The binder covered a largely nonpolar surface of its target, an ester cyclase, formed by a short stretch of helix, the loop that follows it and a neighbouring methionine-bearing loop. No experiments were involved: all structures and effects on binding were computational predictions.

Target sequence: MTATEKNKAVTRRFWEEVFNGRELSLIDELFTTDWVYHGVGGQKIYGLKGLKQFLTDYYTAFPDIQVKVENLIAEGDKVVSHVISHGTHKGELMGIAPTGKQVTVPVICISRFEGDKIVEDWEIIDLFGMLQQLDVIPSPGQK

Starting binder sequence: MSPQLRRLRRLLPEVRRALRRAERGGPNPDSVKSFYRFAKRTAKDNGFSPRTVLIILTERVRHSGDDDLYEFLQAVMAQ

Backbone model:
């Protein structure tokens, strides 16, 4: 198995086993201890305790959240994930009380590898589309 | 729609109008600081963190493609 094939397999295990399966104990196997995350609004998260808390916050806001992996593209020490997340807003999100709305949110994430573990992630989500689906931002065609 | 969400929906146009007025004077430190103080007070008075309101406003501005307004808002976010 090539290095890029191994990296894609680790990335798929993160999305399917950790994120979808809620198997947070696997984080220590897939990520380095000095892992760094770069997210929306310049958010940075450091280390695996931070990663576990970040995922827990998502599960609080969207207890049923799941992702569908649309594409994984690997080159060099990086894997690009294109995933589609689906969830129901049942807990507090950004200070906003649960709306009960279902959301579908595309995500692009770039994971950088060191050896066979993820050491750094950059993530972009369709935040504008999410805010429209939550009725925070009006949707002109929505009834 | 919850009362909280109605408050958020109402305050956003108000903050956006203030943003447009502040940007018309050009990107200067006084306009940036003055708008930032207004946005913070308006968010807090309605029960929201300033960061939440500014993130949502930034997404609206990015979507509209107004590059000048976006750059002004990036200066605000750097406060």
């Amino acid at each position: 198995m090539t290095a890029t094939e191994k990296n894609k397999a680790v990335t798929r295990r993160f999305w399917e086993e950790v994120f979808n399966g809620r198997e947070l104990s696997l984080i220590d196997e897939l990520f380095t201890t000095d892992w760094v995350y770069h997210g929306v609004g310049g958010q940075k998260i450091y280390g695996l305790k931070g990663l576990k808390q970040f995922l827990t916050d998502y599960y609080t806001a969207f207890p049923d959240i799941q992702v569908k992996v649309e594409n994984l593209i690997a080159e060099g020490d990086k894997v690009v994930s294109h995933v589609i997340s689906h969830g129901t807003h049942k807990g507090e999100l950004m200070g906003i009380a649960p709306t009960g709305k279902q959301v579908t949110v595309p995500v692009i994430c770039i994971s950088r590898f060191e050896g066979d573990k993820i050491v750094e992630d950059w993530e972009i989500i369709d935040l504008f589309g999410m805010l429209q689906q939550l009725d925070v931002i009006p949707s002109p065609g929505q009834k | 729609m919850s009362p909280q969400l109605r408050r958020l929906r109402r305050l956003l146009p108000e903050v956006r109008r203030a943003l447009r007025r502040a940007e018309r004077g050009g990107p200067n430190p006084d306009s940036v600081k003055s708008f930032y103080r207004f946005a913070k007070r308006t968010a807090k008075d309605n029960g929201f963190s300033p960061r939440t309101v500014l993130i949502i406003l930034t997404e609206r501005v990015r979507h509209s493609g107004d590059d000048d307004l976006y750059e002004f808002l990036q200066a605000v976010m750097a406060q």

The 79-residue binder met this surface with two helices. Its first helix lay against the target's loops at Gly95 to Ala97 and Asp135 to Pro138, while its third ran from the target's Met94 to the helical residues Leu127, Phe128 and Leu131. Each mutant was compared with its parent, the best design up to that point. Throughout, mutated residues belong to the binder and the residues they touch belong to the target.

The first mutant changed glutamine 4 to histidine, glutamate 59 to glutamine and arginine 60 to glutamate. Gln4 had hydrogen-bonded to the Gly95 and Ala97 backbone, Glu59 had rested on Leu127, Phe128 and Leu131, and Arg60 on Ile137. With these mutations in place, predicted binding was weaker than the parent's. All those contacts survived, and His4 added packing against Ile96 and Ala97, so the contacts did not explain the decline.

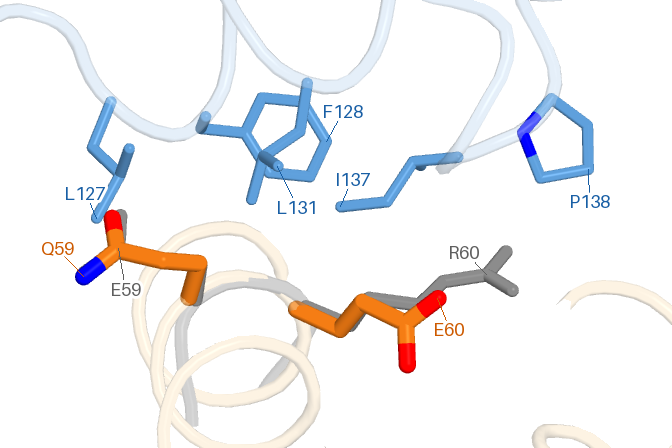
Glutamate 59 to glutamine and arginine 60 to glutamate near the target's Leu127, Phe128, Leu131 and Ile137, with old side chains gray, new ones orange and target residues blue. Throughout, dashed lines are the polar contacts of just the one model drawn; a bond that most other predictions lack is treated as absent in the text.

Leucine 8 to isoleucine was combined with arginine 60 to glutamate and histidine 63 to phenylalanine. Leu8 had touched Ile96 and Val136, Arg60 Ile137, and His63 Phe128. Following these mutations, the binder was expected to bind much less tightly. Glu60 and Phe63 kept their partners, but Ile8 missed Ile96, and the binder's Arg51 and Glu59 lost Gly41 and Leu131 respectively. Branching close to the backbone may have shortened the reach of position 8.

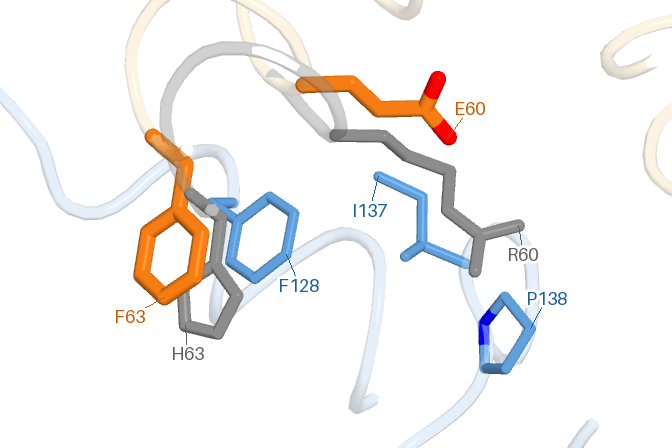
Arginine 60 to glutamate and histidine 63 to phenylalanine beside the target's Phe128, Ile137 and Pro138.

Threonine 52 to leucine was paired with histidine 63 to valine. Thr52 had both nestled against Met94 and hydrogen-bonded to its backbone, while His63 had met Phe128. Given these mutations, the model expected greatly diminished binding. Leu52 reached Met94, Ile96 and Leu131 but could not supply the hydrogen bond, and Val63 made no lasting contact. Despite new contacts elsewhere, the binder's Arg9 lost its bonds to Asp135, suggesting that the larger leucine had shifted the fit.

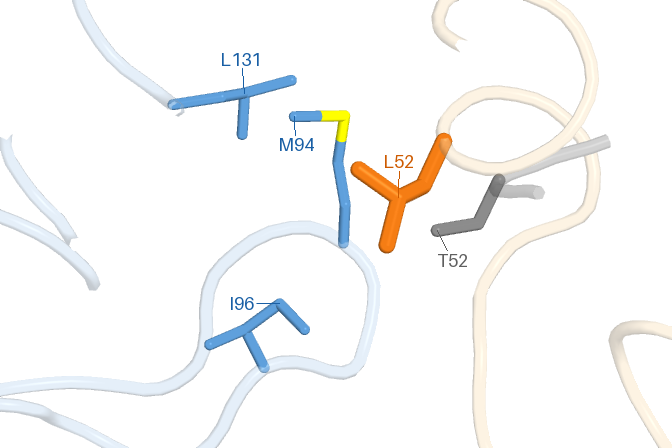
Threonine 52 to leucine among the target's Met94, Ile96 and Leu131.

Another mutant changed arginine 9 to threonine and isoleucine 56 to valine. Arg9 had formed a salt bridge and a backbone hydrogen bond with Asp135 while lying along Val136 and Pro138; Ile56 had sat among Leu131, Val136 and Ile137. In this variant, predicted recognition of the target was far poorer. No reliable complex emerged, perhaps because both replacements were too short to fill their sites.

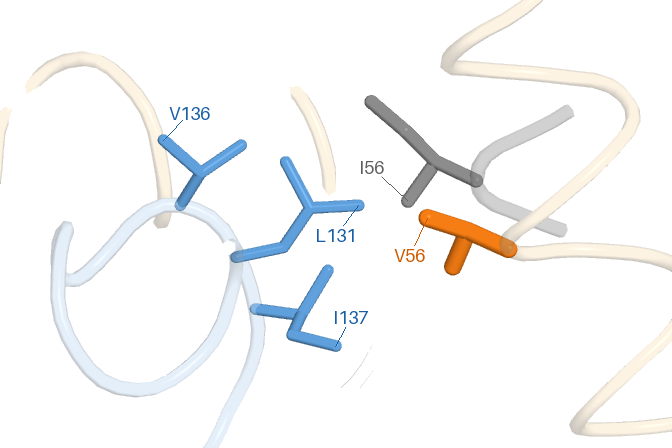
Isoleucine 56 to valine beside the target's Leu131, Val136 and Ile137.

Glutamine 4 to leucine and arginine 60 to aspartate altered residues that had bonded to the Gly95 and Ala97 backbone and touched Ile137, respectively. Versus the parent, this mutant was predicted to bind far worse. Its position on the target was uncertain. Leucine's side chain cannot hydrogen-bond, and aspartate would bring a charge close to a nonpolar residue, so either might have contributed.

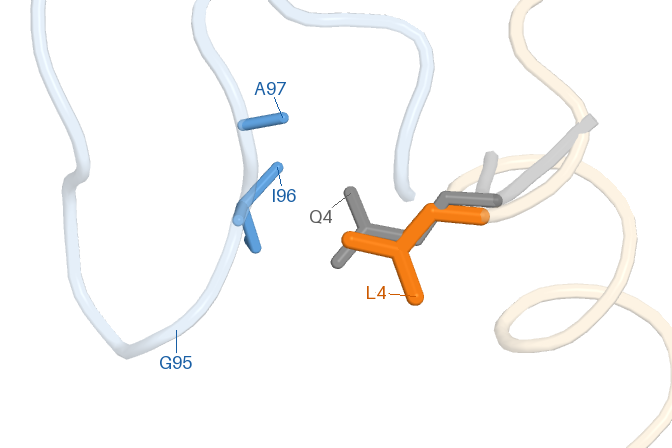
Glutamine 4 to leucine beside the target's Gly95, Ile96 and Ala97.

Leucine 8 to methionine accompanied glutamate 59 to glutamine, at the contacts with Ile96 and Val136 and with the target's helix. Under these mutations, computed binding was much worse. The binder could not be placed with confidence. Gln59 had kept its contacts in the first mutant, which cast some suspicion on the more flexible methionine.

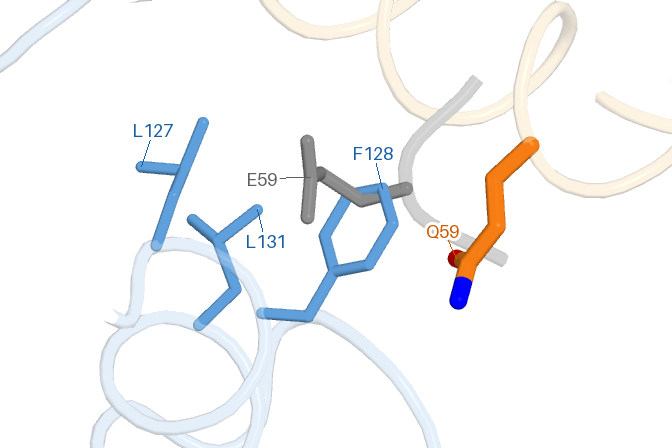
Glutamate 59 to glutamine against the target's Leu127, Phe128 and Leu131.

Arginine 9 to lysine, at the contact with Asp135, Val136 and Pro138, was joined by leucine 12 to isoleucine, where the leucine had only grazed Val136. With these mutations in place, modelled binding was far weaker than the parent's. Lys9 kept both bonds to Asp135 but left Val136 and Pro138, and Ile12 had no stable partner. Positive charge alone seemed insufficient; arginine's broad, flat tip may also have supplied packing.

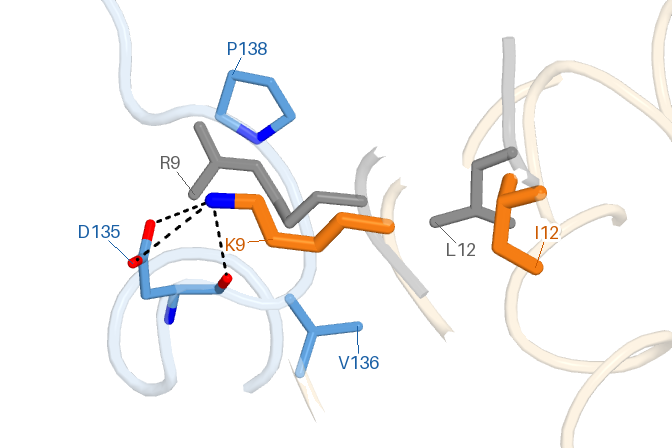
Arginine 9 to lysine and leucine 12 to isoleucine near the target's Asp135, Val136 and Pro138.

Leucine 5 to isoleucine, leucine 12 to phenylalanine and glutamate 59 to aspartate came together. Leu5 had lain on Asp135 and Val136, Leu12 had brushed Val136, and Glu59 had spanned the target's helix. Following these mutations, the binder was predicted to bind much less tightly. Ile5 retained only Val136, Phe12 found no steady partner, and Asp59 gained a hydrogen bond to the Phe128 backbone but lost Leu131. The binder's Ile56 also left Ile137, so the new bond probably did not repay the lost packing.

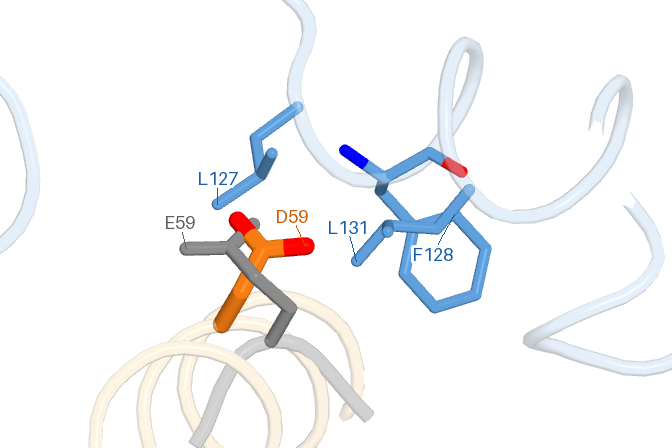
Glutamate 59 to aspartate beside the target's Leu127, Phe128 and Leu131.

Isoleucine 55 to valine, glutamate 59 to arginine and histidine 63 to asparagine changed the third helix where it touched Met94, the Leu127 to Leu131 patch and Phe128, respectively. Given these mutations, the model expected sharply diminished binding. No dependable arrangement was found; a long cation may have suited the nonpolar patch poorly.

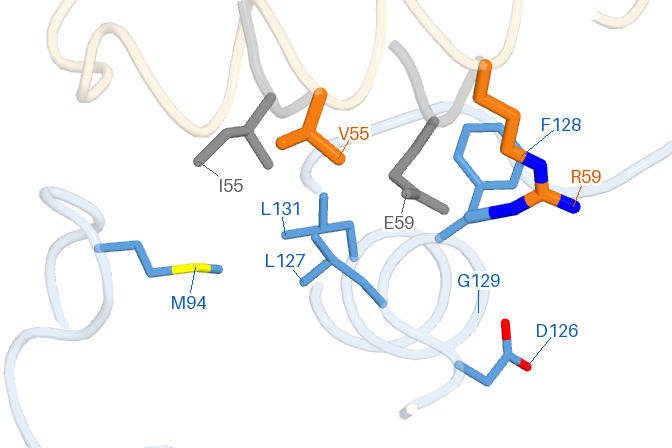
Glutamate 59 to arginine and isoleucine 55 to valine near the target's Met94, Leu127, Phe128 and Leu131.

One mutant carried leucine 5 to tyrosine, arginine 9 to histidine and arginine 51 to phenylalanine. Leu5 and Arg9 had shared Asp135 and Val136, and Arg51 had hydrogen-bonded to the Gly41 backbone. In this variant, modelled recognition was far poorer. The complex was poorly defined, possibly because two rings fitted badly against the Asp135 loop.

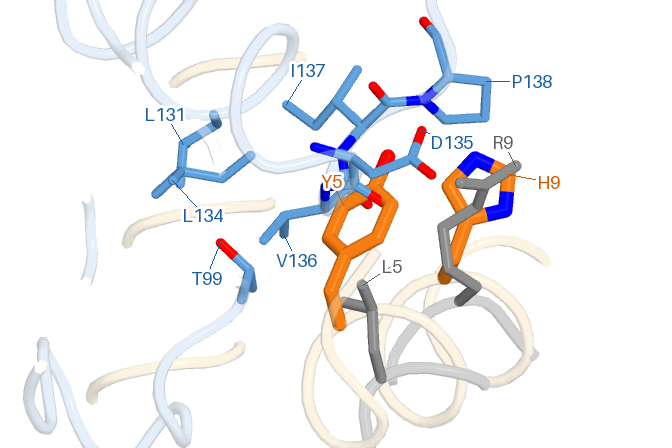
Leucine 5 to tyrosine and arginine 9 to histidine, laid onto the parent's pose near the target's Asp135, Val136 and Pro138.

Leucine 8 to isoleucine, at Ile96 and Val136, was next paired with glutamate 59 to lysine, at Leu127, Phe128 and Leu131. Versus the parent, the mutant was expected to bind much worse. It had no trustworthy placement. Both Ile8 and a cation at position 59 had appeared in earlier unfavorable mutants, so neither could be singled out.

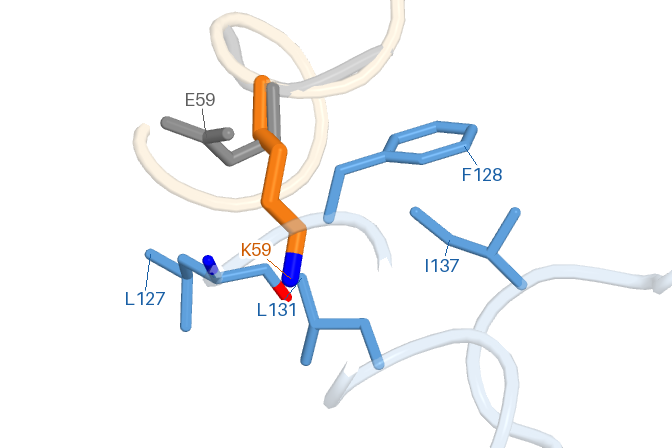
Glutamate 59 to lysine, laid onto the parent's pose beside the target's Leu127, Phe128 and Leu131.

Arginine 51 to lysine and arginine 60 to isoleucine replaced the residues that had met the Gly41 backbone and Ile137. Under these mutations, predicted binding was better, and the mutant became the parent. Lys51 made no persistent contact, whereas Ile60 packed against Ile137. A nonpolar side chain plausibly suited that neighbour better than arginine or the acids had, although the two mutations were never separated.

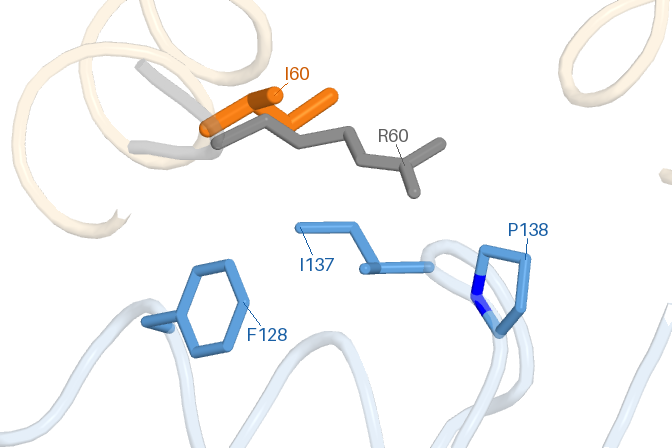
Arginine 60 to isoleucine beside the target's Phe128, Ile137 and Pro138.

This parent received arginine 9 to methionine, isoleucine 55 to phenylalanine and histidine 63 to leucine, at the contacts with the Asp135 loop, Met94 and Phe128. With these mutations in place, predicted binding was far weaker. No convincing complex formed. Methionine could not reproduce arginine's polar bonds, and phenylalanine may have crowded Met94.

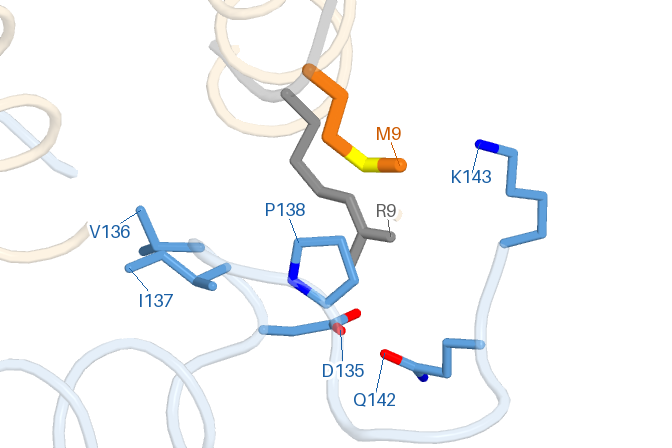
Arginine 9 to methionine, laid onto the parent's pose near the target's Asp135 to Pro138.

Methionine 1 to alanine was combined with arginine 9 to leucine and glutamate 59 to arginine. Met1 had only skimmed Asp135, Arg9 had bonded to it, and Glu59 had lain across the target's helix. Following these mutations, the binder was expected to bind far less tightly. Its placement was unresolved, consistent with the earlier substitutions at positions 9 and 59.

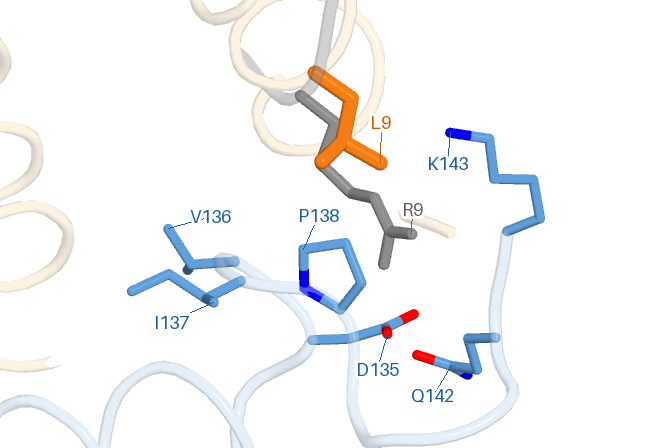
Arginine 9 to leucine, laid onto the parent's pose near the target's Asp135 to Pro138.

Methionine 1 to tyrosine, isoleucine 56 to methionine and glutamate 59 to tyrosine altered the glancing contact with Asp135 and the two residues sharing Leu131. Given these mutations, the model expected much diminished binding. No binding mode stood out; the reshaped side chains at 56 and 59 may have disrupted a close fit.

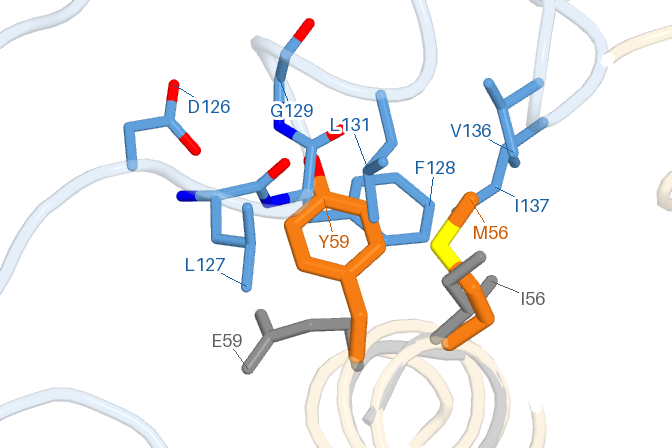
Glutamate 59 to tyrosine and isoleucine 56 to methionine, laid onto the parent's pose near the target's Leu127, Phe128, Leu131 and Ile137.

Leucine 5 to isoleucine, leucine 8 to valine and threonine 52 to glutamate affected contacts with Asp135, Val136, Ile96 and Met94. In this variant, computed recognition was far poorer. The docking was unreliable. The leucines' replacements may have lacked reach, and glutamate could not donate a hydrogen bond as threonine can.

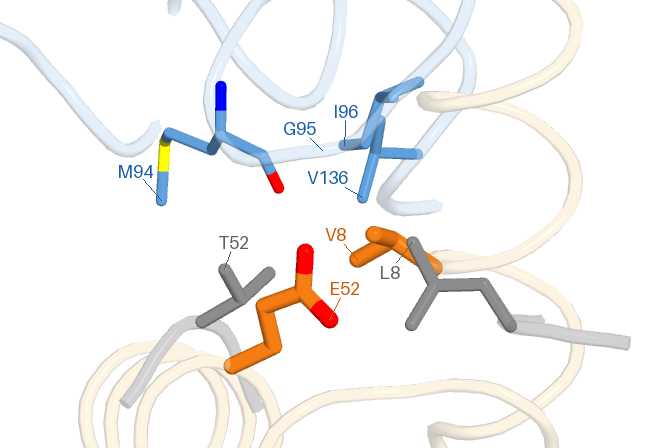
Threonine 52 to glutamate and leucine 8 to valine, laid onto the parent's pose near the target's Met94, Ile96 and Val136.

Isoleucine 55 to valine, at Met94, was paired with methionine 77 to leucine, in the fourth helix and without a regular target contact. Versus the parent, the mutant was predicted to bind about equally well, and it was not carried forward. Val55 still touched Met94 and Leu77 remained unengaged, suggesting that the smaller side chain sufficed at position 55.

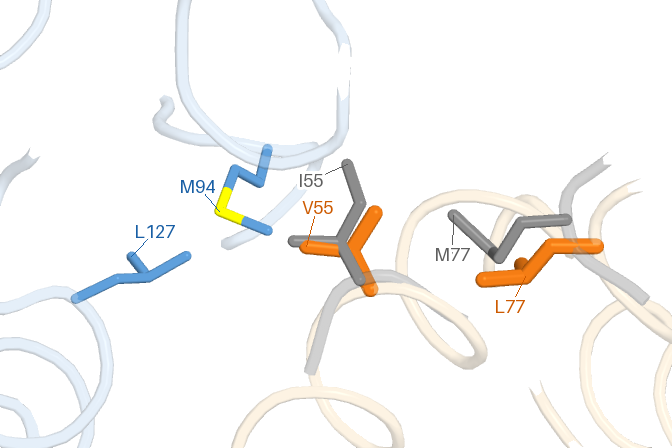
Isoleucine 55 to valine and methionine 77 to leucine, shown with the target's Met94 and Leu127.

Methionine 1 to leucine, lysine 51 to tryptophan and isoleucine 55 to valine were made together. Met1 had grazed Asp135, Lys51 had lacked a partner, and Ile55 had touched Met94. Under these mutations, predicted binding was better, and all three were retained. Leu1 settled against Asp135, Trp51 joined Val55 on Met94, and the binder's Gln4 gained Ile96, although Arg9 lost its salt bridge. Since Val55 had appeared neutral, the added packing at position 1 or 51 was the likelier cause.

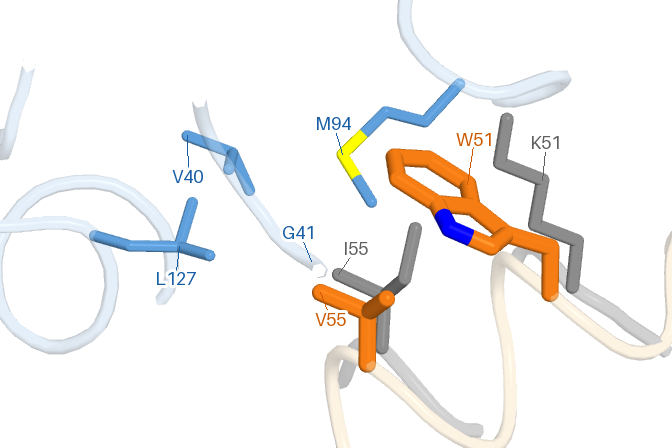
Isoleucine 55 to valine and lysine 51 to tryptophan near the target's Val40, Gly41, Met94 and Leu127.

This mutant was the best design overall, with a confidently modelled interface and far better predicted binding than the starting binder. It differed from the start at Leu1, Trp51, Val55 and Ile60.

Final binder sequence: LSPQLRRLRRLLPEVRRALRRAERGGPNPDSVKSFYRFAKRTAKDNGFSPWTVLVILTEIVRHSGDDDLYEFLQAVMAQ

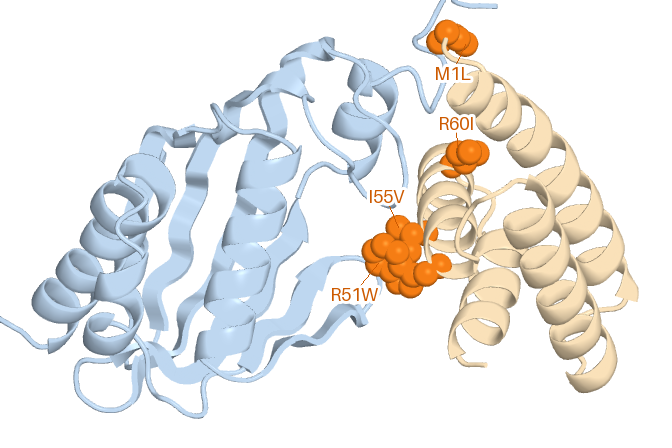
The final complex, with the target pale blue, the binder pale orange and side chains that differ from the start as orange spheres.

Because mutations always came in groups, individual preferences remained inferences. On the binder's first helix, the predictions favored leucines at 5 and 8 against the target's Val136 and Ile96, a hydrogen-bonding residue at 4 for the Gly95 and Ala97 backbone, and arginine at 9, which combined packing with a bond to the Asp135 backbone; its salt bridge appeared dispensable. On the third helix, they favored Thr52, Ile56, Glu59 and His63 left intact along the target's Met94, Leu131, Leu127 and Phe128, with valine or isoleucine at 55. Gains accompanied nonpolar side chains at binder positions 1, 51 and 60, facing the target's Asp135, Met94 and Ile137. The predictions disfavored acids at 60, cations at 59, and any of the tested replacements at 5, 8, 9, 52, 56 or 63, even conservative ones.